The binder covers a patch of strands and loops on a bacterial recombinase zinc beta ribbon domain-containing protein. The strands present valine, arginine and tryptophan, while the loops mix hydrophobic side chains with many acidic ones.

Target sequence: MILGKCPYCSDGNVEVRDKEVSGKKVKLYACSNAHWKTEDGELFELRDDASCEFRIWQNALGKYGKWLTYKEVRELLENETIEVELLSKKYGKKVYYKKFITLNPEYGVSVIWD

Starting binder: QIKIKIIIKIYKKIIKKLIDIYYENGKITEKEQNRLDRKAERLIANAIAIQGDDDDNEEKMIRIMNKILKKIERKIKKIIQ

Computed backbone of the complex, before any changes:
Amino acid sequence: MILGKCPYCSDGNVEVRDKEVSGKKVKLYACSNAHWKTEDGELFELRDDASCEFRIWQNALGKYGKWLTYKEVRELLENETIEVELLSKKYGKKVYYKKFITLNPEYGVSVIWD
Amino acid sequence: QIKIKIIIKIYKKIIKKLIDIYYENGKITEKEQNRLDRKAERLIANAIAIQGDDDDNEEKMIRIMNKILKKIERKIKKIIQ
């Protein structure tokens, strides 16, 4: 399944790949030119023959209670920046807040804190 | 969260020092040093990204960082061999 054009290479498309990370099923939204390998399901290494490194882990914002959906990733690829609802735990309480998230070449996605 | 950031910072320094020592001792080239640096940075970035909702799991982060350190060390030894 293709979610959109890769933002960092001229001929790549962002694909949905099924991964298992520490025994959990996690989607990897990766450029078709980015190839990841693992021997243990914990340490993921970019293959030497990859020409791109762009990817977004589905659970990248998991510490904020957000697992990225296909729709959210499509919107990120189309618009670069989208608004999402994030969860914070402060003083033992859950607090929901809206933040913009944006594409990031190193981490795939990052939160804009302002 | 703060302890995770400290763990990452410490391991980044350890890994960088390891690579630099081998370069300074003439055991690897500058090109090999740069490739190892980029590989380490990418491995660390992935480890941070997939931590996800386990961002306060210090034991898991330490285990993964030790795996990264060992992988870099093994790659250096293959170059020298």

The binder's second helix lies against target Phe44, Arg55 and Trp57, and its third follows the target loop around Glu42 and Leu43. All structures and binding effects here are computed predictions, not measurements. Each mutant is built on and compared with the template, the best design so far, and mutations always refer to the binder.

D54E leaves predicted affinity about the same. The binder's loop aspartate only grazes target Lys24, and glutamate finds no lasting partner. Neighbouring binder Asp53 loses its salt bridge to that lysine without evident cost.

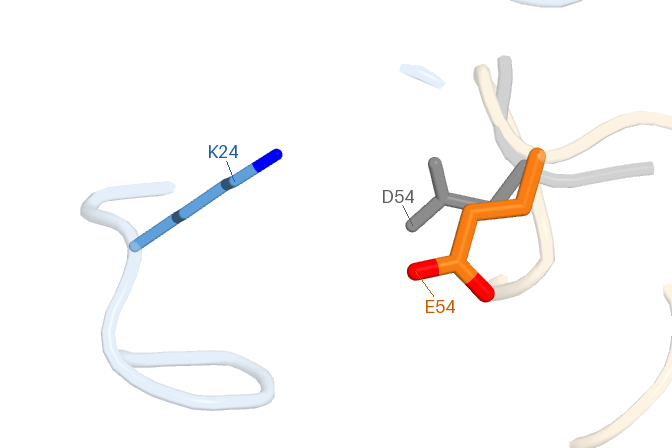
D54E near target Lys24, with the old side chain gray, the new one orange and the target blue. Here and below, any dashes link polar atoms that lie close in one sampled model; the discussion ignores those that don't recur across predictions.

With K67M, predicted affinity decreases. The third-helix lysine pairs with target Asp40 and Glu42, whereas methionine rests against target Leu43. Hydrophobic contact apparently cannot replace a positive charge beside these acids.

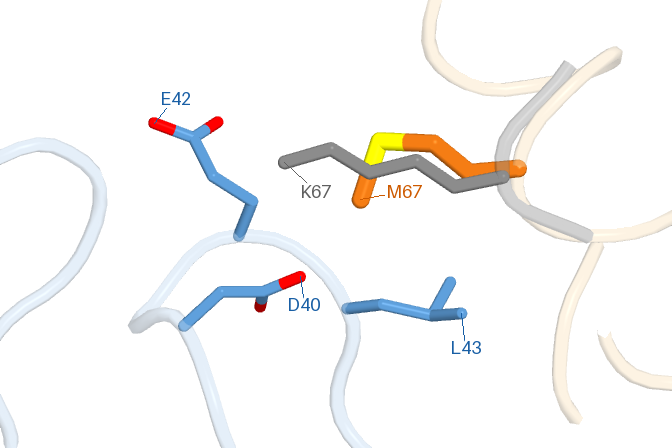
K67M with target Asp40, Glu42 and Leu43.

N46F is inferior by the score. On the second helix, binder Asn46 touches target Trp36 and hydrogen-bonds to Arg55, Trp57 and the Phe44 backbone. Phenylalanine packs against target Glu42, Leu43, Phe44 and Trp57, but cannot donate and accept hydrogen bonds as the amide does, which probably explains the loss.

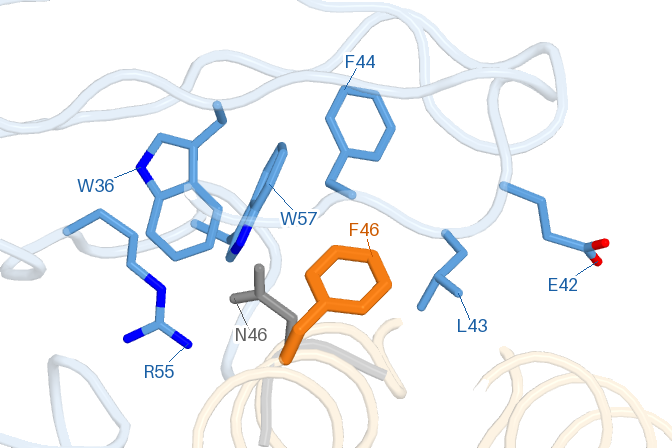
N46F among target Trp36, Phe44, Arg55 and Trp57.

Together, R42H, I50Q, G52S and D53H score about level with the template. Binder Ile50 lies against target Val21, Phe44 and Trp57; glutamine keeps the tryptophan contact and bonds to the target's Glu42 backbone. The histidines give up salt bridges to target Glu53 and Lys24, though binder His42 still hydrogen-bonds to the former. Gains and losses may cancel.

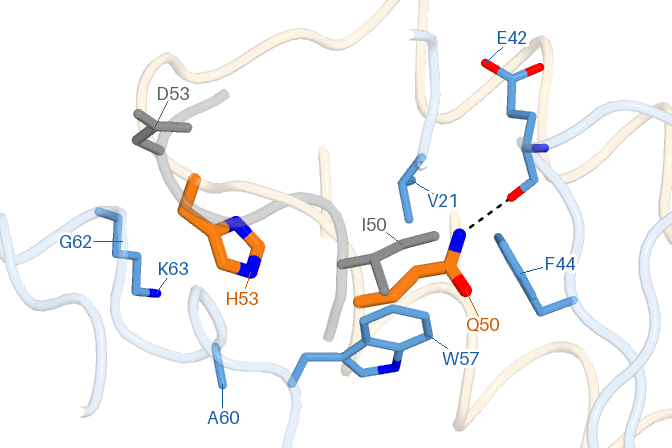
I50Q and D53H with target Val21, Glu42, Phe44, Trp57 and Lys63.

I68M makes little difference to predicted affinity. Either side chain reaches from the third helix to target Leu43, suggesting some freedom in hydrophobic shape here.

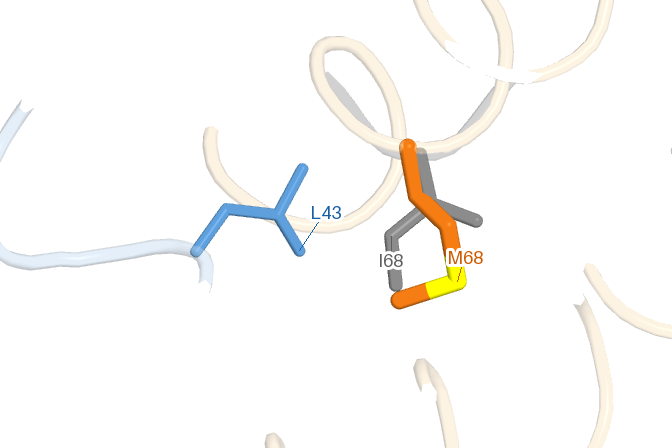
I68M beside target Leu43.

R63Y also leaves the score essentially unchanged. Arginine's salt bridge from the third helix to target Glu42 becomes a hydrogen bond and packing with the same residue, seemingly an even exchange.

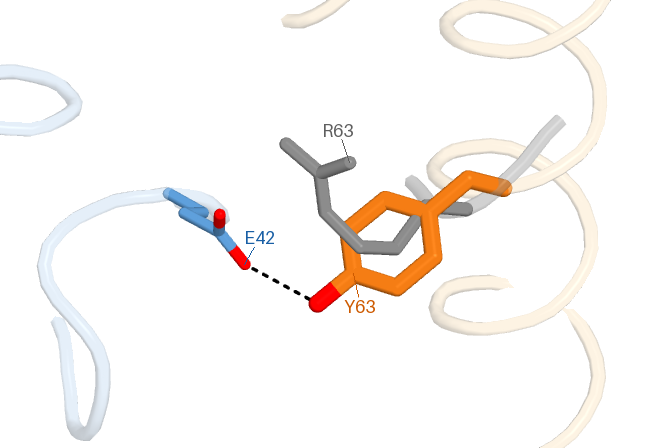
R63Y beside target Glu42.

After G52D, predicted affinity holds steady. This binder loop position bonds to target Lys63 backbone to backbone, an interaction that needs no particular side chain and that aspartate preserves.

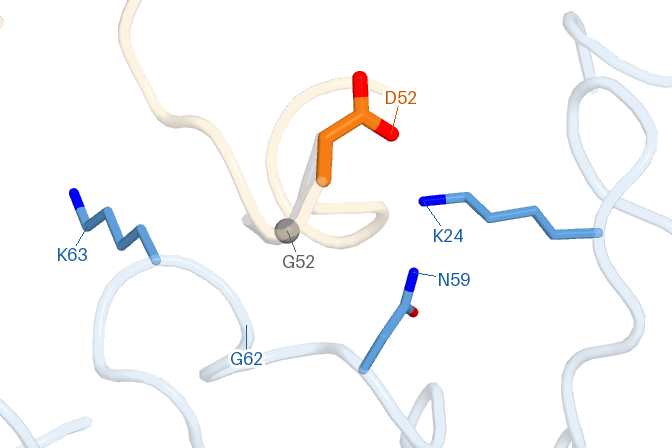
G52D with target Lys24, Asn59, Gly62 and Lys63.

The mutant carrying K39R, I50K, D53N and D54E is inferior by the score. Binder Arg39 pairs with target Asp48 but loses Glu45, and binder Asn53 forfeits the salt bridge to target Lys24. Binder Lys50 retains isoleucine's packing partners while bringing a charge to their hydrophobic surface. Any of these could contribute.

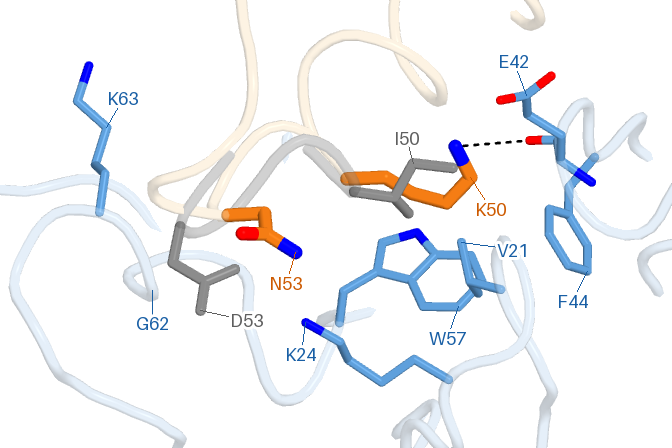
I50K and D53N with target Val21, Lys24, Phe44 and Trp57.

I50D alone decreases predicted affinity. Aspartate touches and hydrogen-bonds to target Trp57 but abandons Val21 and Phe44. A short, charged side chain likely covers this patch poorly and is costly to strip of water.

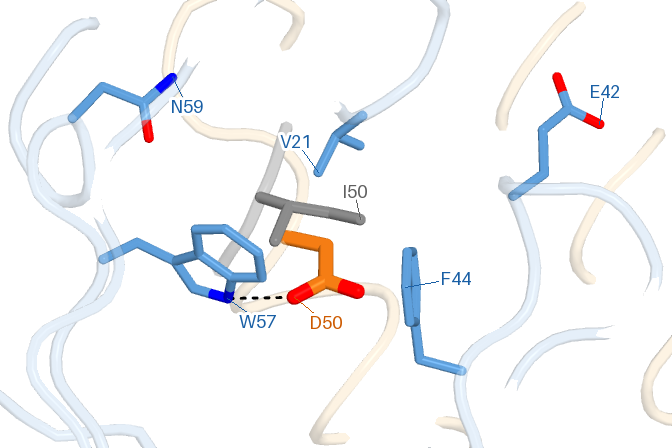
I50D with target Val21, Phe44 and Trp57.

Combining N46M, I50V, K60L and K67H decreases predicted affinity sharply. The mutant cannot be placed reliably on the target, so its contacts are unknown. It replaces both the hydrogen-bonding Asn46 and the salt-bridging Lys67 of the binder, plausible causes given the earlier single mutations.

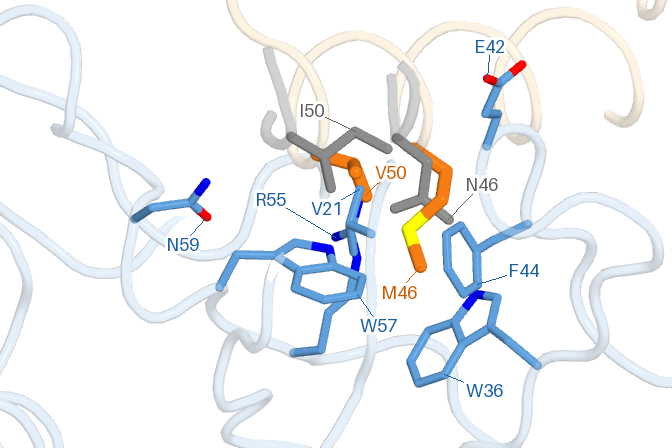
N46M and I50V with target Val21, Phe44, Arg55 and Trp57.

A45D, N46I and I50L together are far inferior by the score. Again, no dependable binding arrangement emerges. Isoleucine lacks the amide of binder Asn46, and aspartate puts a charge where alanine met target Tyr107, but the individual effects cannot be separated.

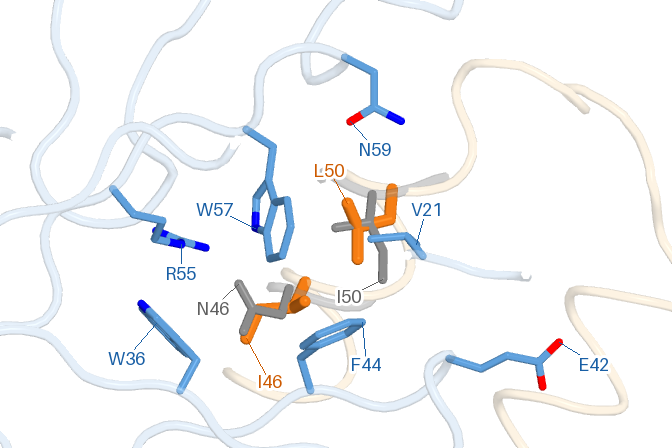
I50L and N46I with target Val21, Trp36, Phe44 and Trp57.

With E24D, I50L and Q51H, predicted affinity increases, and this mutant becomes the template. Binder Leu50 keeps the packing against target Val21, Phe44 and Trp57, while its backbone bonds to target Asn59. Where glutamine had no stable partner, binder His51 leans on target Glu42 and hydrogen-bonds to its backbone. Binder position 24, on the first helix, makes no lasting contact either way, so the second-helix pair is the likelier source of the gain.

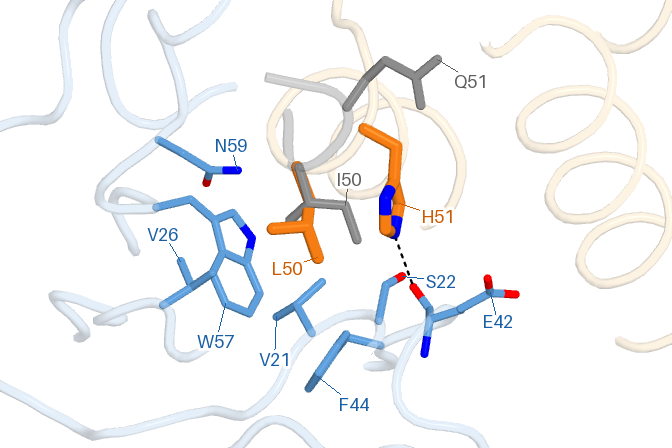
I50L and Q51H with target Val21, Glu42, Phe44, Trp57 and Asn59.

I48F, L50K and I68R bring a large decrease in predicted affinity. The mutant's placement is too uncertain to read contacts from. Charges replace the hydrophobic side chains that met target Phe44 and Leu43, which may be responsible, although the new ring at binder position 48 could also matter.

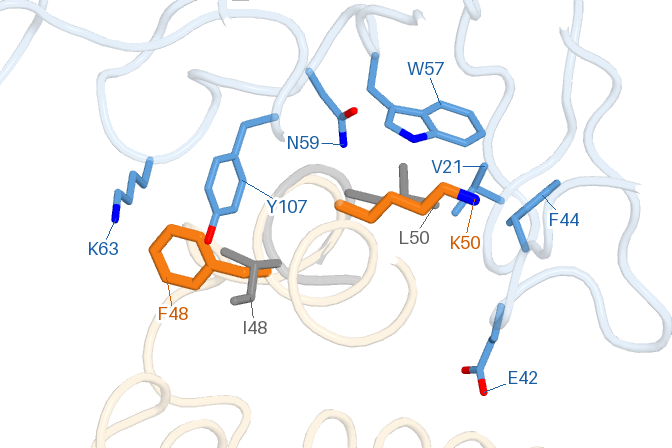
L50K and I48F, overlaid on the template's pose, with target Val21, Phe44, Trp57 and Tyr107.

The combination of R42K, N46G, L50F and K75Q is far inferior by the score. Glycine removes the hydrogen bonds of binder Asn46, and glutamine drops the salt bridge to target Glu45. Binder Phe50 loses target Phe44, while binder Lys42 still pairs with target Glu53 but lacks arginine's packing. The damage may well be shared.

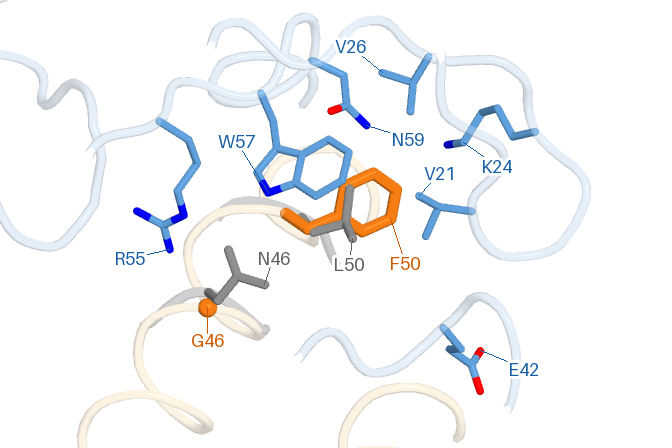
L50F and N46G with target Val21, Val26, Arg55 and Trp57.

Introducing H51P, G52F and R63K decreases predicted affinity steeply. Proline loses histidine's hold on target Glu42 and, lacking a backbone amide hydrogen, may distort the end of the second helix. Binder Phe52 finds no consistent partner, whereas binder Lys63 preserves the salt bridge to target Glu42.

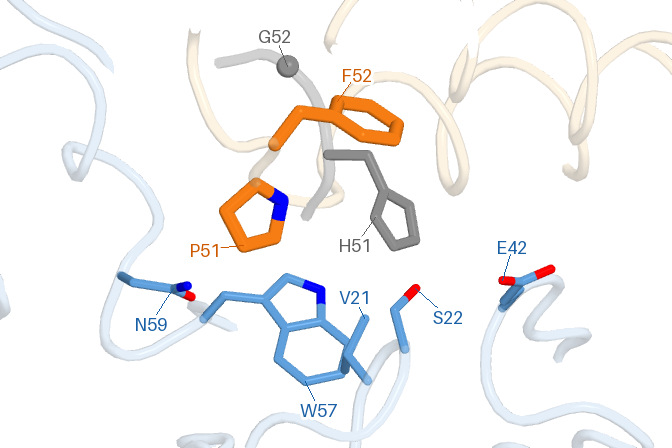
H51P and G52F with target Glu42, Trp57 and Asn59.

I48W is superior by the score and is carried forward. Isoleucine rested on target Tyr107; tryptophan instead lies against target Lys63 and bonds to it through its own backbone. Binder Ala49 also gains contact with target Trp57 and Ala60, so the large ring may help by reseating this end of the helix.

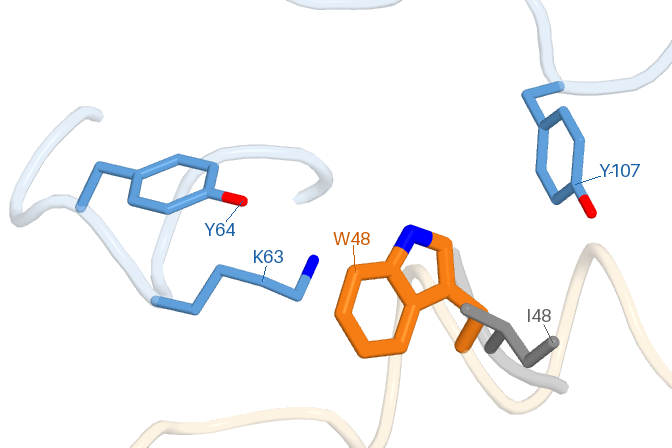
I48W with target Lys63, Tyr64 and Tyr107.

Adding R42V, A49V, D54E and K71L increases predicted affinity, giving a new template. Binder Val42 keeps arginine's packing with target Leu46 and Glu53 and adds Trp36. Binder Val49 extends alanine's contacts to target Tyr107, and binder Glu54 meets target Lys63 as binder Trp48 leaves it. Binder Leu71 surrenders a salt bridge to target Glu45, while others form with target Asp48 and Glu39. Better hydrophobic packing by the valines is a reasonable explanation, though neither is tested alone.

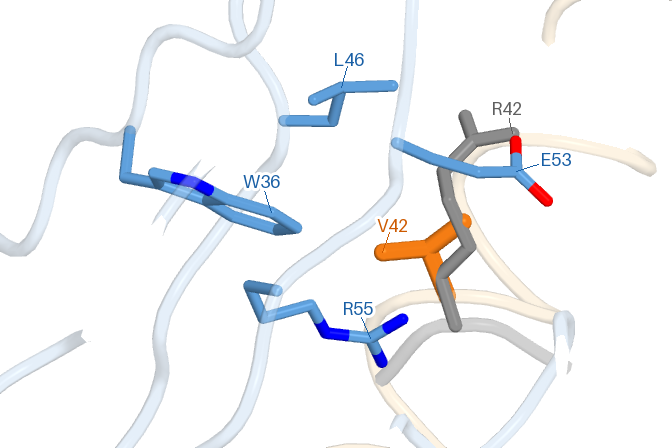
R42V with target Trp36, Leu46, Glu53 and Arg55.

L50F by itself greatly decreases predicted affinity. The ring still touches target Val21 and Trp57 but loses Phe44, and binder His51 loses its bond to the target's Glu42 backbone. Phenylalanine seems too bulky or rigid for the space that leucine fills.

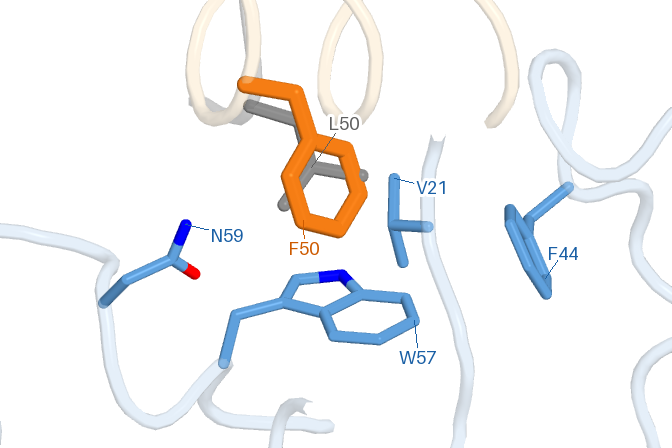
L50F with target Val21, Phe44, Trp57 and Asn59.

Q1K, K39R, E41V and L71A yield a mutant that is inferior by the score. Binder Arg39 trades salt bridges with target Glu45 and Asp48 for an added backbone bond to target Arg47 and packing on Leu46. Binder Val41 gains contact with target Glu106, but binder Arg74 parts from target Glu39. The other mutated positions scarcely touched the target, so lost charge pairing may explain the result.

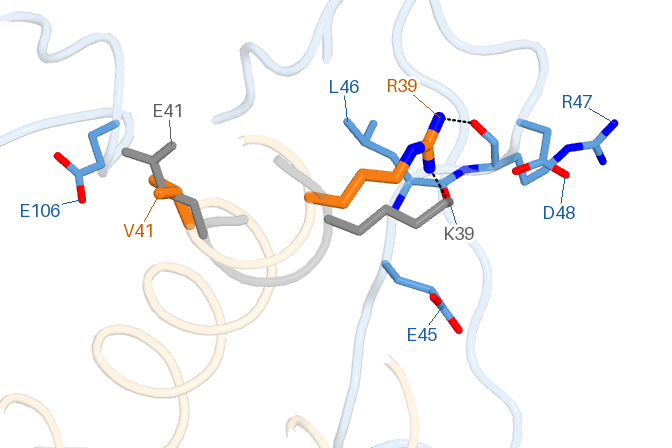
K39R and E41V with target Glu45, Leu46, Arg47, Asp48 and Glu106.

The best design therefore carries E24D, R42V, I48W, A49V, I50L, Q51H, D54E and K71L. Its predicted affinity is far above that of the start, and its interface is modelled with confidence.

Final binder: QIKIKIIIKIYKKIIKKLIDIYYDNGKITEKEQNRLDRKAEVLIANAWVLHGDEDDNEEKMIRIMNKILKLIERKIKKIIQ

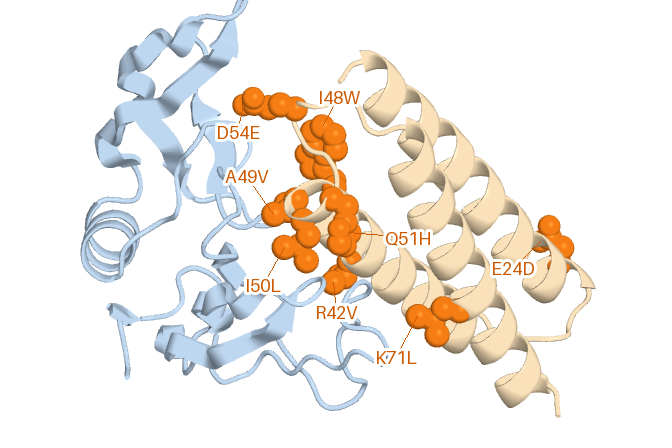
The final complex, with the target pale blue, the binder pale orange and the changed side chains as orange spheres.

The predictions favor a second helix with a polar anchor amid fitted hydrophobic side chains. The anchor is binder Asn46, bonded to target Arg55, Trp57 and the Phe44 backbone. Leucine at binder position 50 suits target Val21, Phe44 and Trp57, although glutamine is tolerated in one combination. Tryptophan is preferred at binder position 48, finally resting on target Tyr107. Binder Val42, Val49 and His51 add contacts, but like Leu50 they improve the score only as tested in groups.

Around this core, the predictions favor positive charges facing the acidic loops, particularly binder Lys67 at target Asp40 and Glu42, and probably binder Lys39 at target Glu45 and Asp48. Binder position 68 accepts isoleucine or methionine against target Leu43. The changes to avoid in the binder are replacing Asn46, putting a charge or an aromatic ring at 50, removing the charge at 67 and, less certainly, placing proline at 51.